Side-chain choices in a minibinder against carbonic anhydrase

This site on a carbonic anhydrase from Micrococcaceae mixes exposed nonpolar side chains with glutamates and arginines. A binder faces the problem of covering an oily surface while accommodating nearby charges of both signs. Here a 77-residue minibinder meets it with its second and third helices.

Target sequence: MSETRTLSPDEALKTLLDGAERARAGRPERPRTSVDHRTVLAGGQHPIAAVLGCSDSRVPMEFAFDAGYGDLFAVRTAGHTLGETVVGSVEFAVAELEVPLVLVLGHTSCGAVTAADHTLSTGDTPGGSVASLVERILPSVIAARNAGHTSVDEAVSVHTARTVERLREASTVLAEAEEAGRLKIVGAVYDLATGAVHVVL

Starting binder sequence: GVHGMTDEEVLQLIEDTLKEMEDRGIDDSDYVGLRDYRDLFVDYMENATDSAEDQDLKNFLLFFIQRRLNVVLKKLQ

A model of the two together, with the target as the first chain:
């Protein structure tokens, strides 16, 4: 438990997917939520994964994966969009905390992907800094449409896969860790209606 | 801004900006994001017709290209 790097990338992924299955089935174990565990973590954290996911209130990642205190390094933005500090946060988890897994978590009915899809269809660009979210998602929506995929949920799957690839391209820290076998970068999609998590890369 | 430029001038500006970022060793998320829009604009230039729909697409891409360039130019000073 407190031993650094006790899980391989594949073991970390299996742990997350097993937790997701417990949550999906309505049988959460709620591991590592005790007062004693919280007290132990005051001395340091050793998460098994960094999860870059959406800020959508329906997908709190610890609930989705039946994870406890200290298990996940959470990075959340609307539409799991990348930016300088988002990439920096993921790099921190990999370089400083040595997580074996980065999981990009999309979800069905994503409001940010819907907004980008709407903007492309209508030309109505959201105001303010919300435009920056559309800006980052739009290449994914266009790529999905070019491949013949017209639903928001298909665009979510494309956007998730592209975010994994863009993360690799934007960070030599992550790319080198993956090349060395110390890290796996994976994409998955959470189904809001069922709770199922499906790996897409 | 980019809206008053020819397609070739827009593409050249994007390419010059990407080159300057590369020369400074900048290959972060801003570089990757601008490159995505370069690729979209190249695809537009290769495939667009005179239709109203393609003109709307061009104006749409130019809007976000301008936004990306504004962010990157501030970073480059």
């Amino acid at each position: 438990m407190s031993e650094t790097r006790t899980l391989s990338p594949d073991e970390a992924l299996k742990t997350l997917l097993d937790g997701a299955e417990r949550a999906r089935a309505g049988r959460p174990e709620r591991p590592r939520t005790s007062v004693d565990h919280r007290t132990v973590l005051a001395g340091g954290q050793h998460p098994i994964a960094a999860v870059l996911g959406c800020s959508d209130s329906r997908v709190p990642m610890e609930f989705a994966f039946d994870a406890g205190y200290g298990d996940l390094f959470a990075v959340r933005t609307a539409g799991h969009t990348l930016g300088e500090t988002v990439v920096g946060s993921v790099e921190f988890a990999v370089a400083e905390l040595e997580v074996p897994l980065v999981l990009v978590l999309g979800h069905t009915s994503c409001g940010a992907v819907t907004a980008a899809d709407h903007t492309l269809s209508t030309g109505d660009t959201p105001g303010g800094s919300v435009a920056s979210l559309v800006e980052r998602i739009l290449p994914s929506v266009i790529a999905a449409r070019n491949a013949g995929h017209t639903s928001v949920d298909e665009a979510v799957s494309v956007h998730t896969a592209r975010t994994v690839e863009r993360l690799r391209e934007a960070s030599t820290v992550l790319a080198e860790a993956e090349e060395a076998g110390r890290l796996k970068i994976v994409g998955a999609v959470y189904d809001l209606a069922t709770g199922a998590v499906h790996v897409v890369l | 801004g980019v809206h008053g430029m020819t397609d070739e001038e827009v593409l050249q500006l994007i390419e010059d900006t990407l080159k300057e970022m590369e020369d400074r060793g900048i290959d972060d998320s801003d570089y990757v994001g601008l490159r995505d829009y370069r690729d979209l604009f190249v695809d537009y230039m290769e495939n667009a017709t005179d239709s109203a729909e393609d003109q709307d697409l061009k104006n749409f891409l130019l809007f976000f290209i301008q936004r990306r360039l504004n962010v990157v130019l501030k970073k480059l000073q």

All structures and effects described here are computed predictions, untested by experiment.

The first mutant is Gly33Tyr, in the binder's second helix, where glycine makes no steady contact with the target. The mutation appears to improve predicted binding. Tyrosine rests against the target's Leu82 and Arg136, which probably outweighs a lost hydrogen bond from binder Ser29 to the backbone of target Glu84. Tyr33 is carried forward.

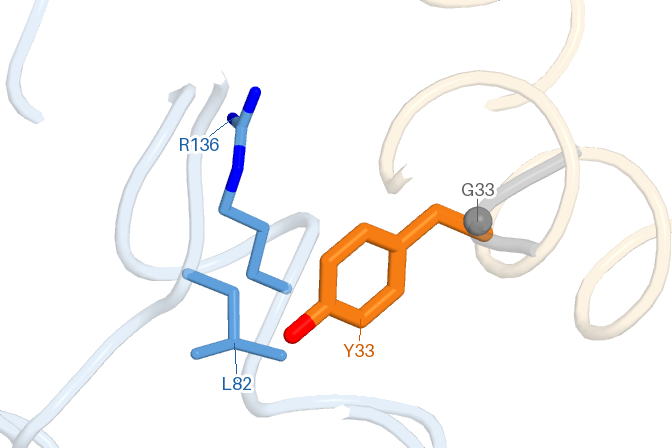
Gly33Tyr beside Leu82 and Arg136, with the old side chain gray, the new one orange and the target's residues blue. Here and below, any dashes link polar atoms that lie close in one sampled model; the discussion ignores those that don't recur across predictions.

In the third helix, Phe60Trp replaces a ring that touches the target's Thr119, Leu120 and Leu138. With this mutation, the modelled complex seems about as tightly bound as with the best design so far. Tryptophan exchanges Thr119 for target Ile142, apparently an even trade, and is not kept.

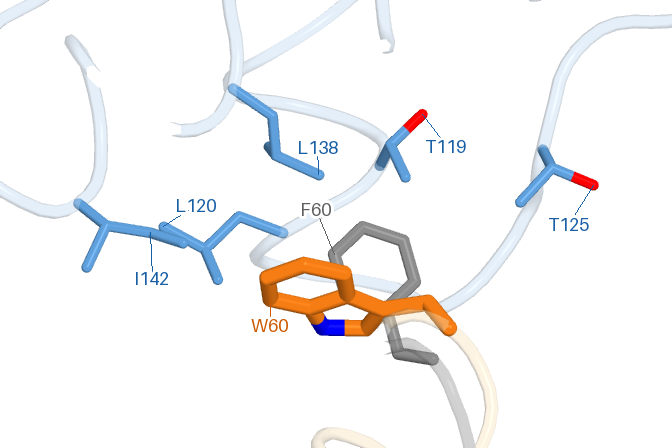
Phe60Trp with target Thr119, Leu120, Leu138 and Ile142.

Tyr33Gln removes the ring lying against the target's Leu82 and Arg136. Its predicted effect on binding is neutral. Glutamine still touches Arg136 and hydrogen-bonds to the backbone of target Glu135, which may compensate for losing Leu82. Tyr33 stays.

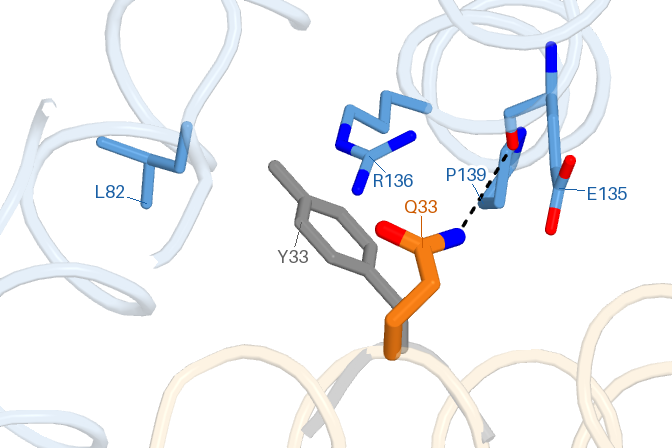
Tyr33Gln with target Leu82, Glu135 and Arg136.

Leu40Tyr alters a second-helix residue that sits against the target's Pro139 and Ile142. This seems to hurt predicted binding badly. Tyrosine keeps both contacts and adds hydrogen bonds to the Pro139 backbone and target Arg162, so the contacts do not explain the loss. The ring may be too bulky.

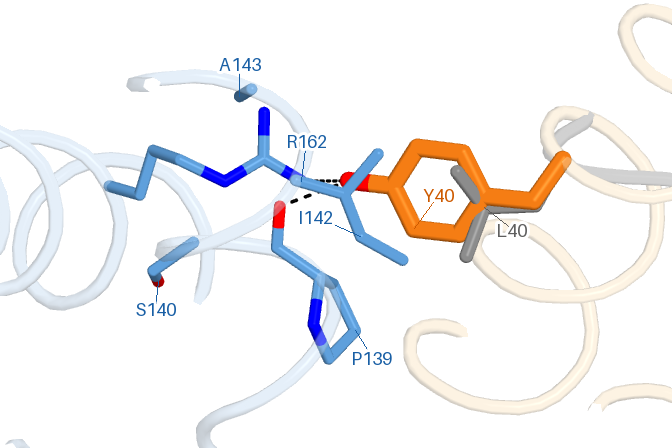
Leu40Tyr with target Pro139, Ile142 and Arg162.

Val32Asp, in the same helix, replaces a side chain touching the target's Arg166, Glu169 and Ala170. It would seem to leave predicted affinity far lower. Aspartate retains packing only with Arg166 and brings a negative charge close to Glu169, which probably repels it.

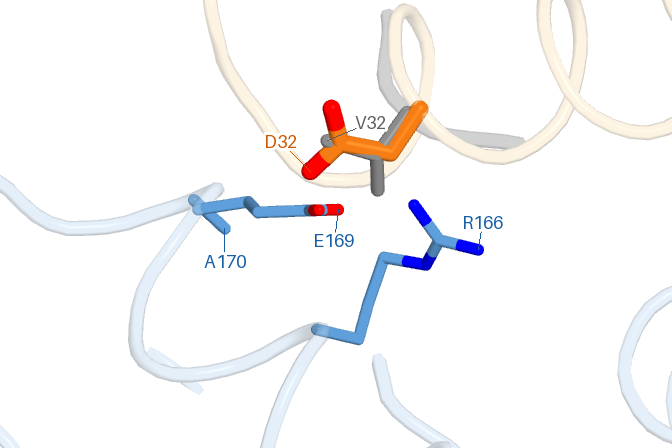
Val32Asp with target Arg166, Glu169 and Ala170.

One turn along, Asp36Trp replaces a residue that touches target Pro139 and forms salt bridges with target Arg162 and Arg166. It appears to impair predicted binding severely. Tryptophan lies against all three but cannot pair with a charge, suggesting that packing is a poor substitute for these bridges.

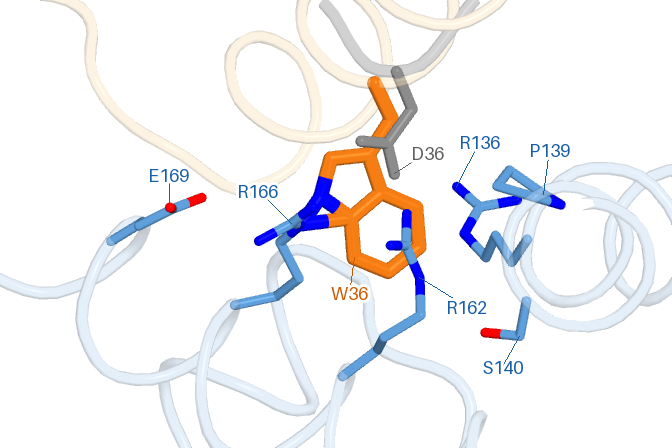
Asp36Trp with target Pro139, Arg162 and Arg166.

Tyr37Phe changes the neighbouring residue, which contacts the target's Glu135 and Pro139 and hydrogen-bonds to the Glu135 backbone. With phenylalanine, the modelled complex seems more loosely bound. The ring contacts survive, but the hydrogen bond does not. Since the two side chains differ only by a hydroxyl, that bond is the likely reason.

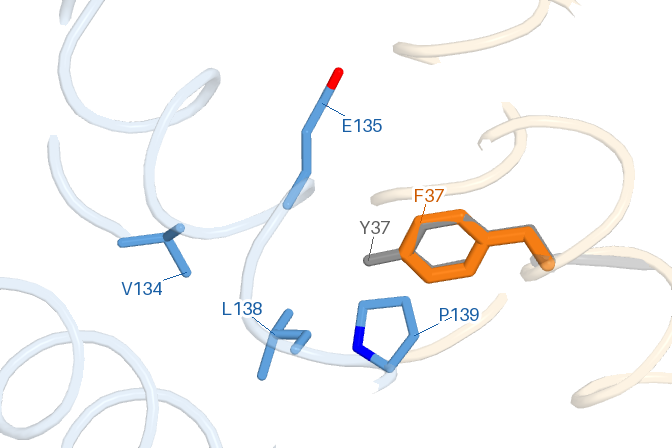
Tyr37Phe with target Glu135 and Pro139.

Arg67Lys, in the third helix, replaces an arginine that touches target Ala131 and forms a salt bridge with target Glu135. The computed effect on binding is neutral. Lysine lies against Glu135 and target Ser132 without the bridge, while binder Tyr33 gains a hydrogen bond to the backbone of target Leu82. These changes may cancel, and Arg67 stays.

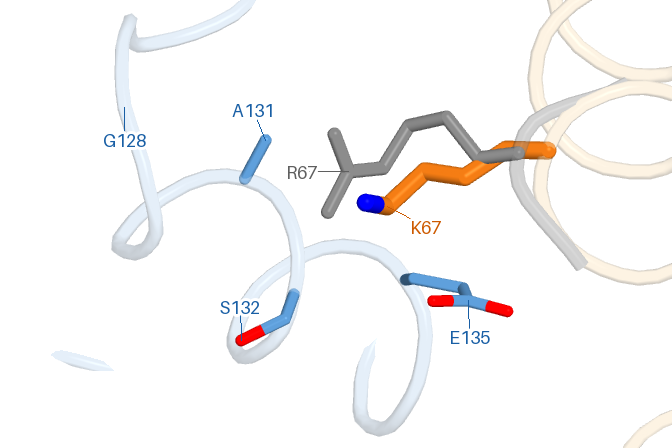
Arg67Lys with target Ala131, Ser132 and Glu135.

Val32His returns to the valine beside the target's Arg166, Glu169 and Ala170. This seems to hurt predicted binding. Histidine keeps all three contacts and hydrogen-bonds to the Glu169 backbone, but binder Arg35 loses its salt bridge to Glu169, along with its proximity to the like-charged Arg166. The larger side chain may disturb this network of charges.

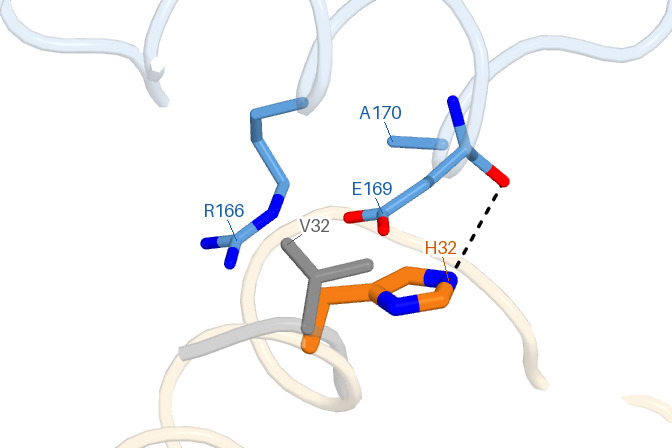
Val32His with target Arg166, Glu169 and Ala170.

Phe60Ile puts a branched aliphatic side chain where the ring meets the target's Thr119, Leu120 and Leu138. It would seem that this leaves predicted affinity far higher. Isoleucine touches Thr119, Leu120 and target Gly123, and binder Phe64 now reaches target Ala131. Being smaller than either aromatic residue, isoleucine may let the helix settle more comfortably. Ile60 joins Tyr33 in the best design so far.

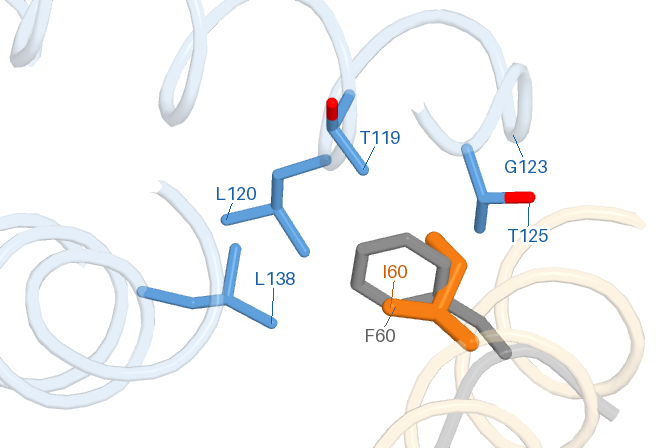
Phe60Ile with target Thr119, Leu120, Gly123 and Leu138.

On this background, Asp36Trp again replaces the aspartate paired with the target's Arg162 and Arg166. It appears to impair predicted binding greatly. Packing replaces both bridges, binder Val32 loses target Glu169 and Ala170, and binder Tyr33 loses target Leu82. The disruption seems to spread along the helix.

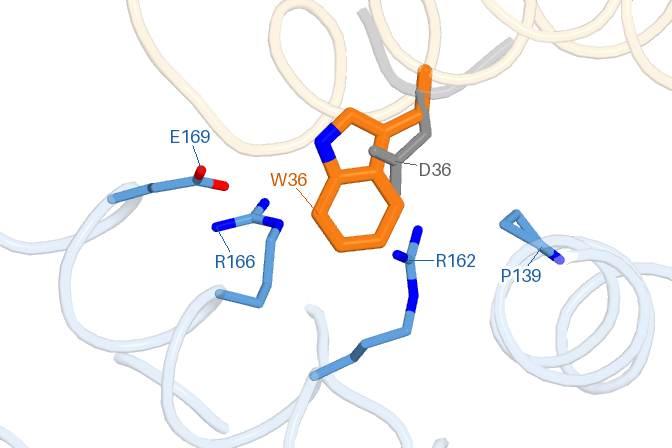
Asp36Trp with target Pro139, Arg162, Arg166 and Glu169.

Leu61Arg changes a third-helix residue that only grazes the target's Ile142. With arginine, the modelled complex seems much more loosely bound. The contact remains marginal, and binder Leu57 and Phe64 even gain packing with target Leu120 and Thr119, respectively. The contacts offer no explanation, although leucine may support the binder's own fold.

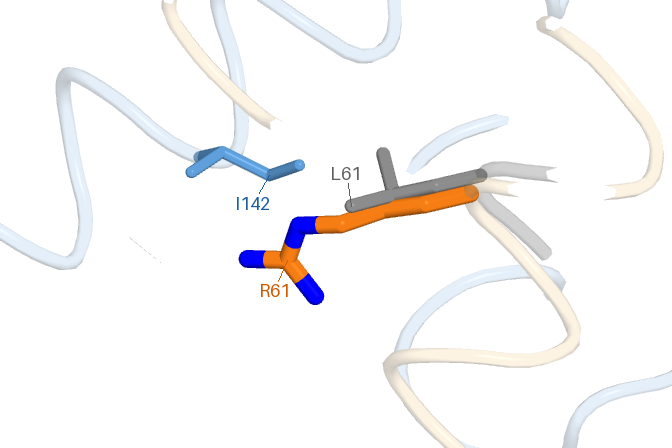
Leu61Arg with target Ile142.

Leu57Met, a turn earlier, replaces a leucine at the edge of contact with the target's Leu120 and Ile142. Its expected effect on binding is neutral. Methionine reaches both more fully, perhaps at the cost of ordering a flexible chain. Leu57 is retained.

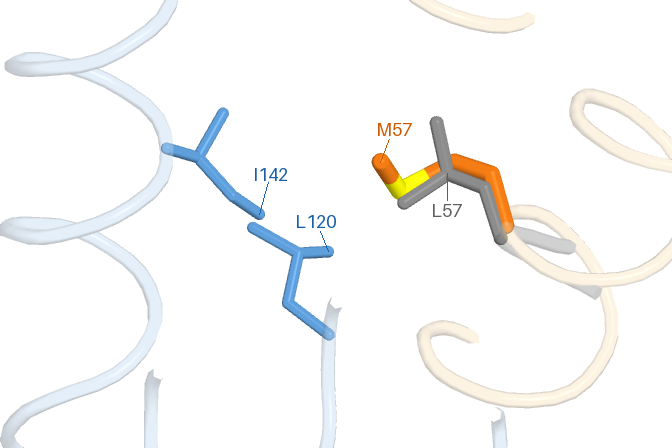
Leu57Met with target Leu120 and Ile142.

Arg68Ile replaces a third-helix arginine that forms a salt bridge with target Glu135 and lies near target Arg136. This seems to help predicted binding. Isoleucine still touches Glu135, while Arg136 gains a hydrogen bond with binder Ser29 and a salt bridge with binder Asp30. Removing the positive charge probably relieves repulsion and frees Arg136 for these partners. Ile68 is carried forward.

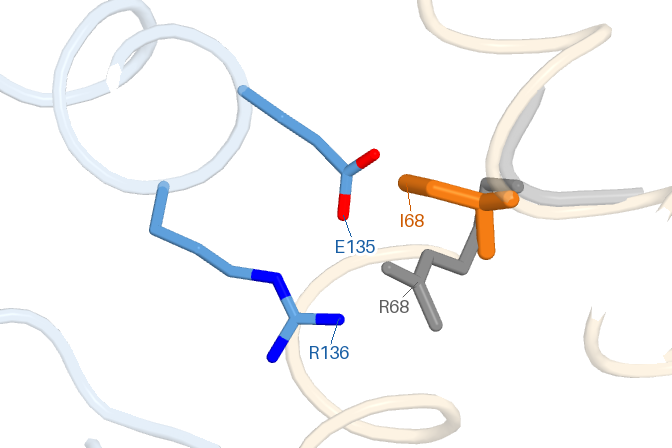
Arg68Ile with target Glu135 and Arg136.

Leu40Met revisits the leucine against the target's Pro139 and Ile142. It would seem to leave predicted affinity about where it was. Methionine preserves both contacts, suggesting that a nonpolar chain of similar size fits where tyrosine does not. Leu40 stays.

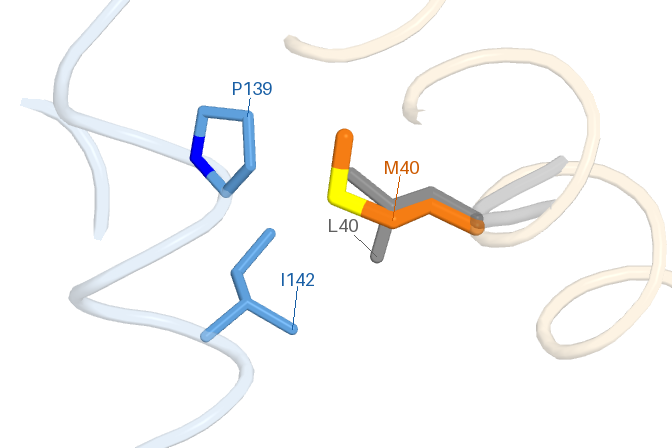
Leu40Met with target Pro139 and Ile142.

Tyr37His changes the ring that covers target Glu135 and Pro139 and bonds to the Glu135 backbone. It appears to impair predicted binding severely. The mutant cannot be placed reliably on the target, so its contacts are unknown. Histidine may be too short for the hydrogen bond and too polar to pack as phenylalanine does.

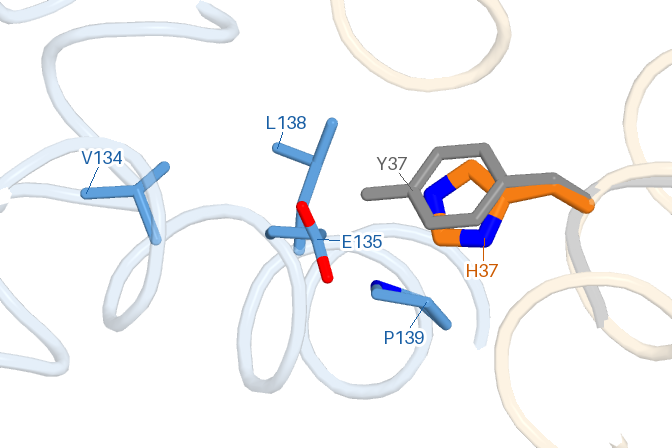
Tyr37His, laid onto the earlier design's pose, with target Glu135 and Pro139.

With Ile68 in place, Asp36Trp once more replaces the partner of the target's Arg162 and Arg166. The modelled complex seems far more loosely bound. Tryptophan touches both arginines and target Pro139, but binder Val32 and Tyr33 lose contact with Arg166, and Tyr33 also leaves target Leu82. The missing salt bridges, common to all three backgrounds, remain the likeliest cause.

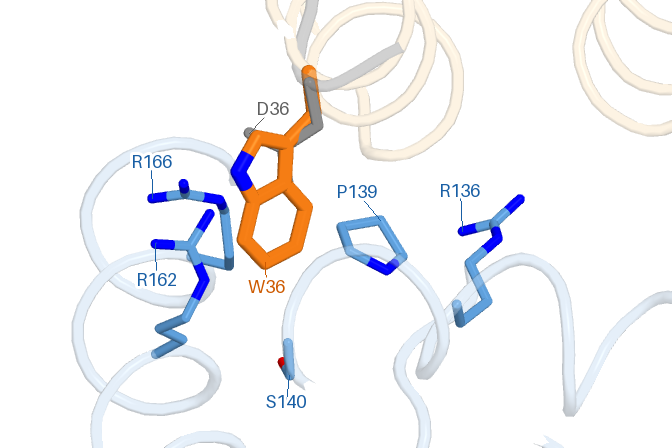
Asp36Trp with target Arg136, Pro139, Arg162 and Arg166.

Phe63Tyr adds a hydroxyl to a third-helix ring touching the target's Thr125 and Ala131. Its predicted effect on binding is neutral. Tyrosine keeps only Thr125, while binder Phe64 trades target Pro126 for Thr125. The rearrangement apparently offers no net advantage, and Phe63 stays.

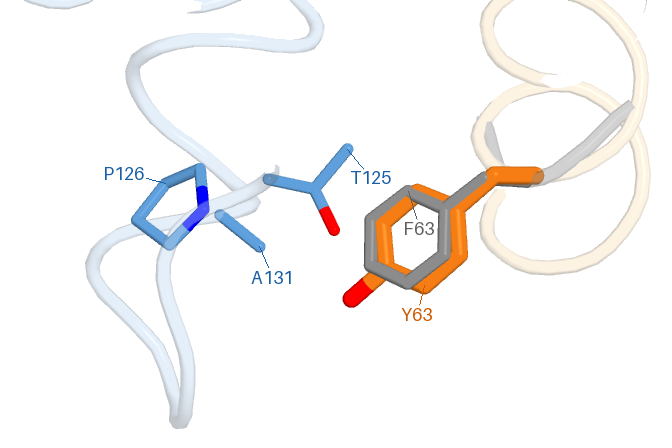
Phe63Tyr with target Thr125, Pro126 and Ala131.

The best design overall is Gly33Tyr + Phe60Ile + Arg68Ile. It has a confidently modelled interface and is predicted to bind far better than the starting design.

Its sequence: GVHGMTDEEVLQLIEDTLKEMEDRGIDDSDYVYLRDYRDLFVDYMENATDSAEDQDLKNILLFFIQRILNVVLKKLQ

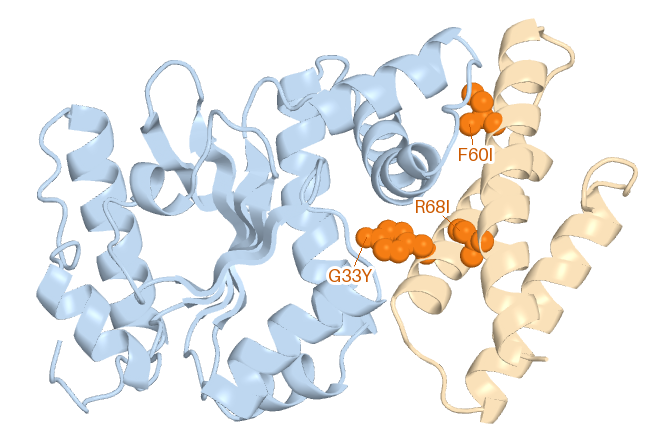
The final complex, with the target pale blue, the binder pale orange and the side chains that differ from the start as orange spheres.

On the binder's second helix, the predictions favor an aspartate at 36 to pair with target Arg162 and Arg166, and a tyrosine at 37 to reach the backbone of target Glu135. Around these they favor a small nonpolar valine at 32, leucine or methionine at 40, and a side chain at 33, tyrosine or glutamine, that reaches target Arg136.

On the third helix, they favor isoleucine over an aromatic ring at 60, leucine at 61, and an uncharged isoleucine at 68. Binder Phe64 lies across target Pro126, Ala131, Val134, Glu135 and Leu138, though no mutant tests it, while positions 57, 63 and 67 tolerate conservative changes. The predictions argue against placing like charges beside target Glu169 or Arg136, putting arginine at 61, and introducing rings at 32, 36 or 40, even where these add contacts.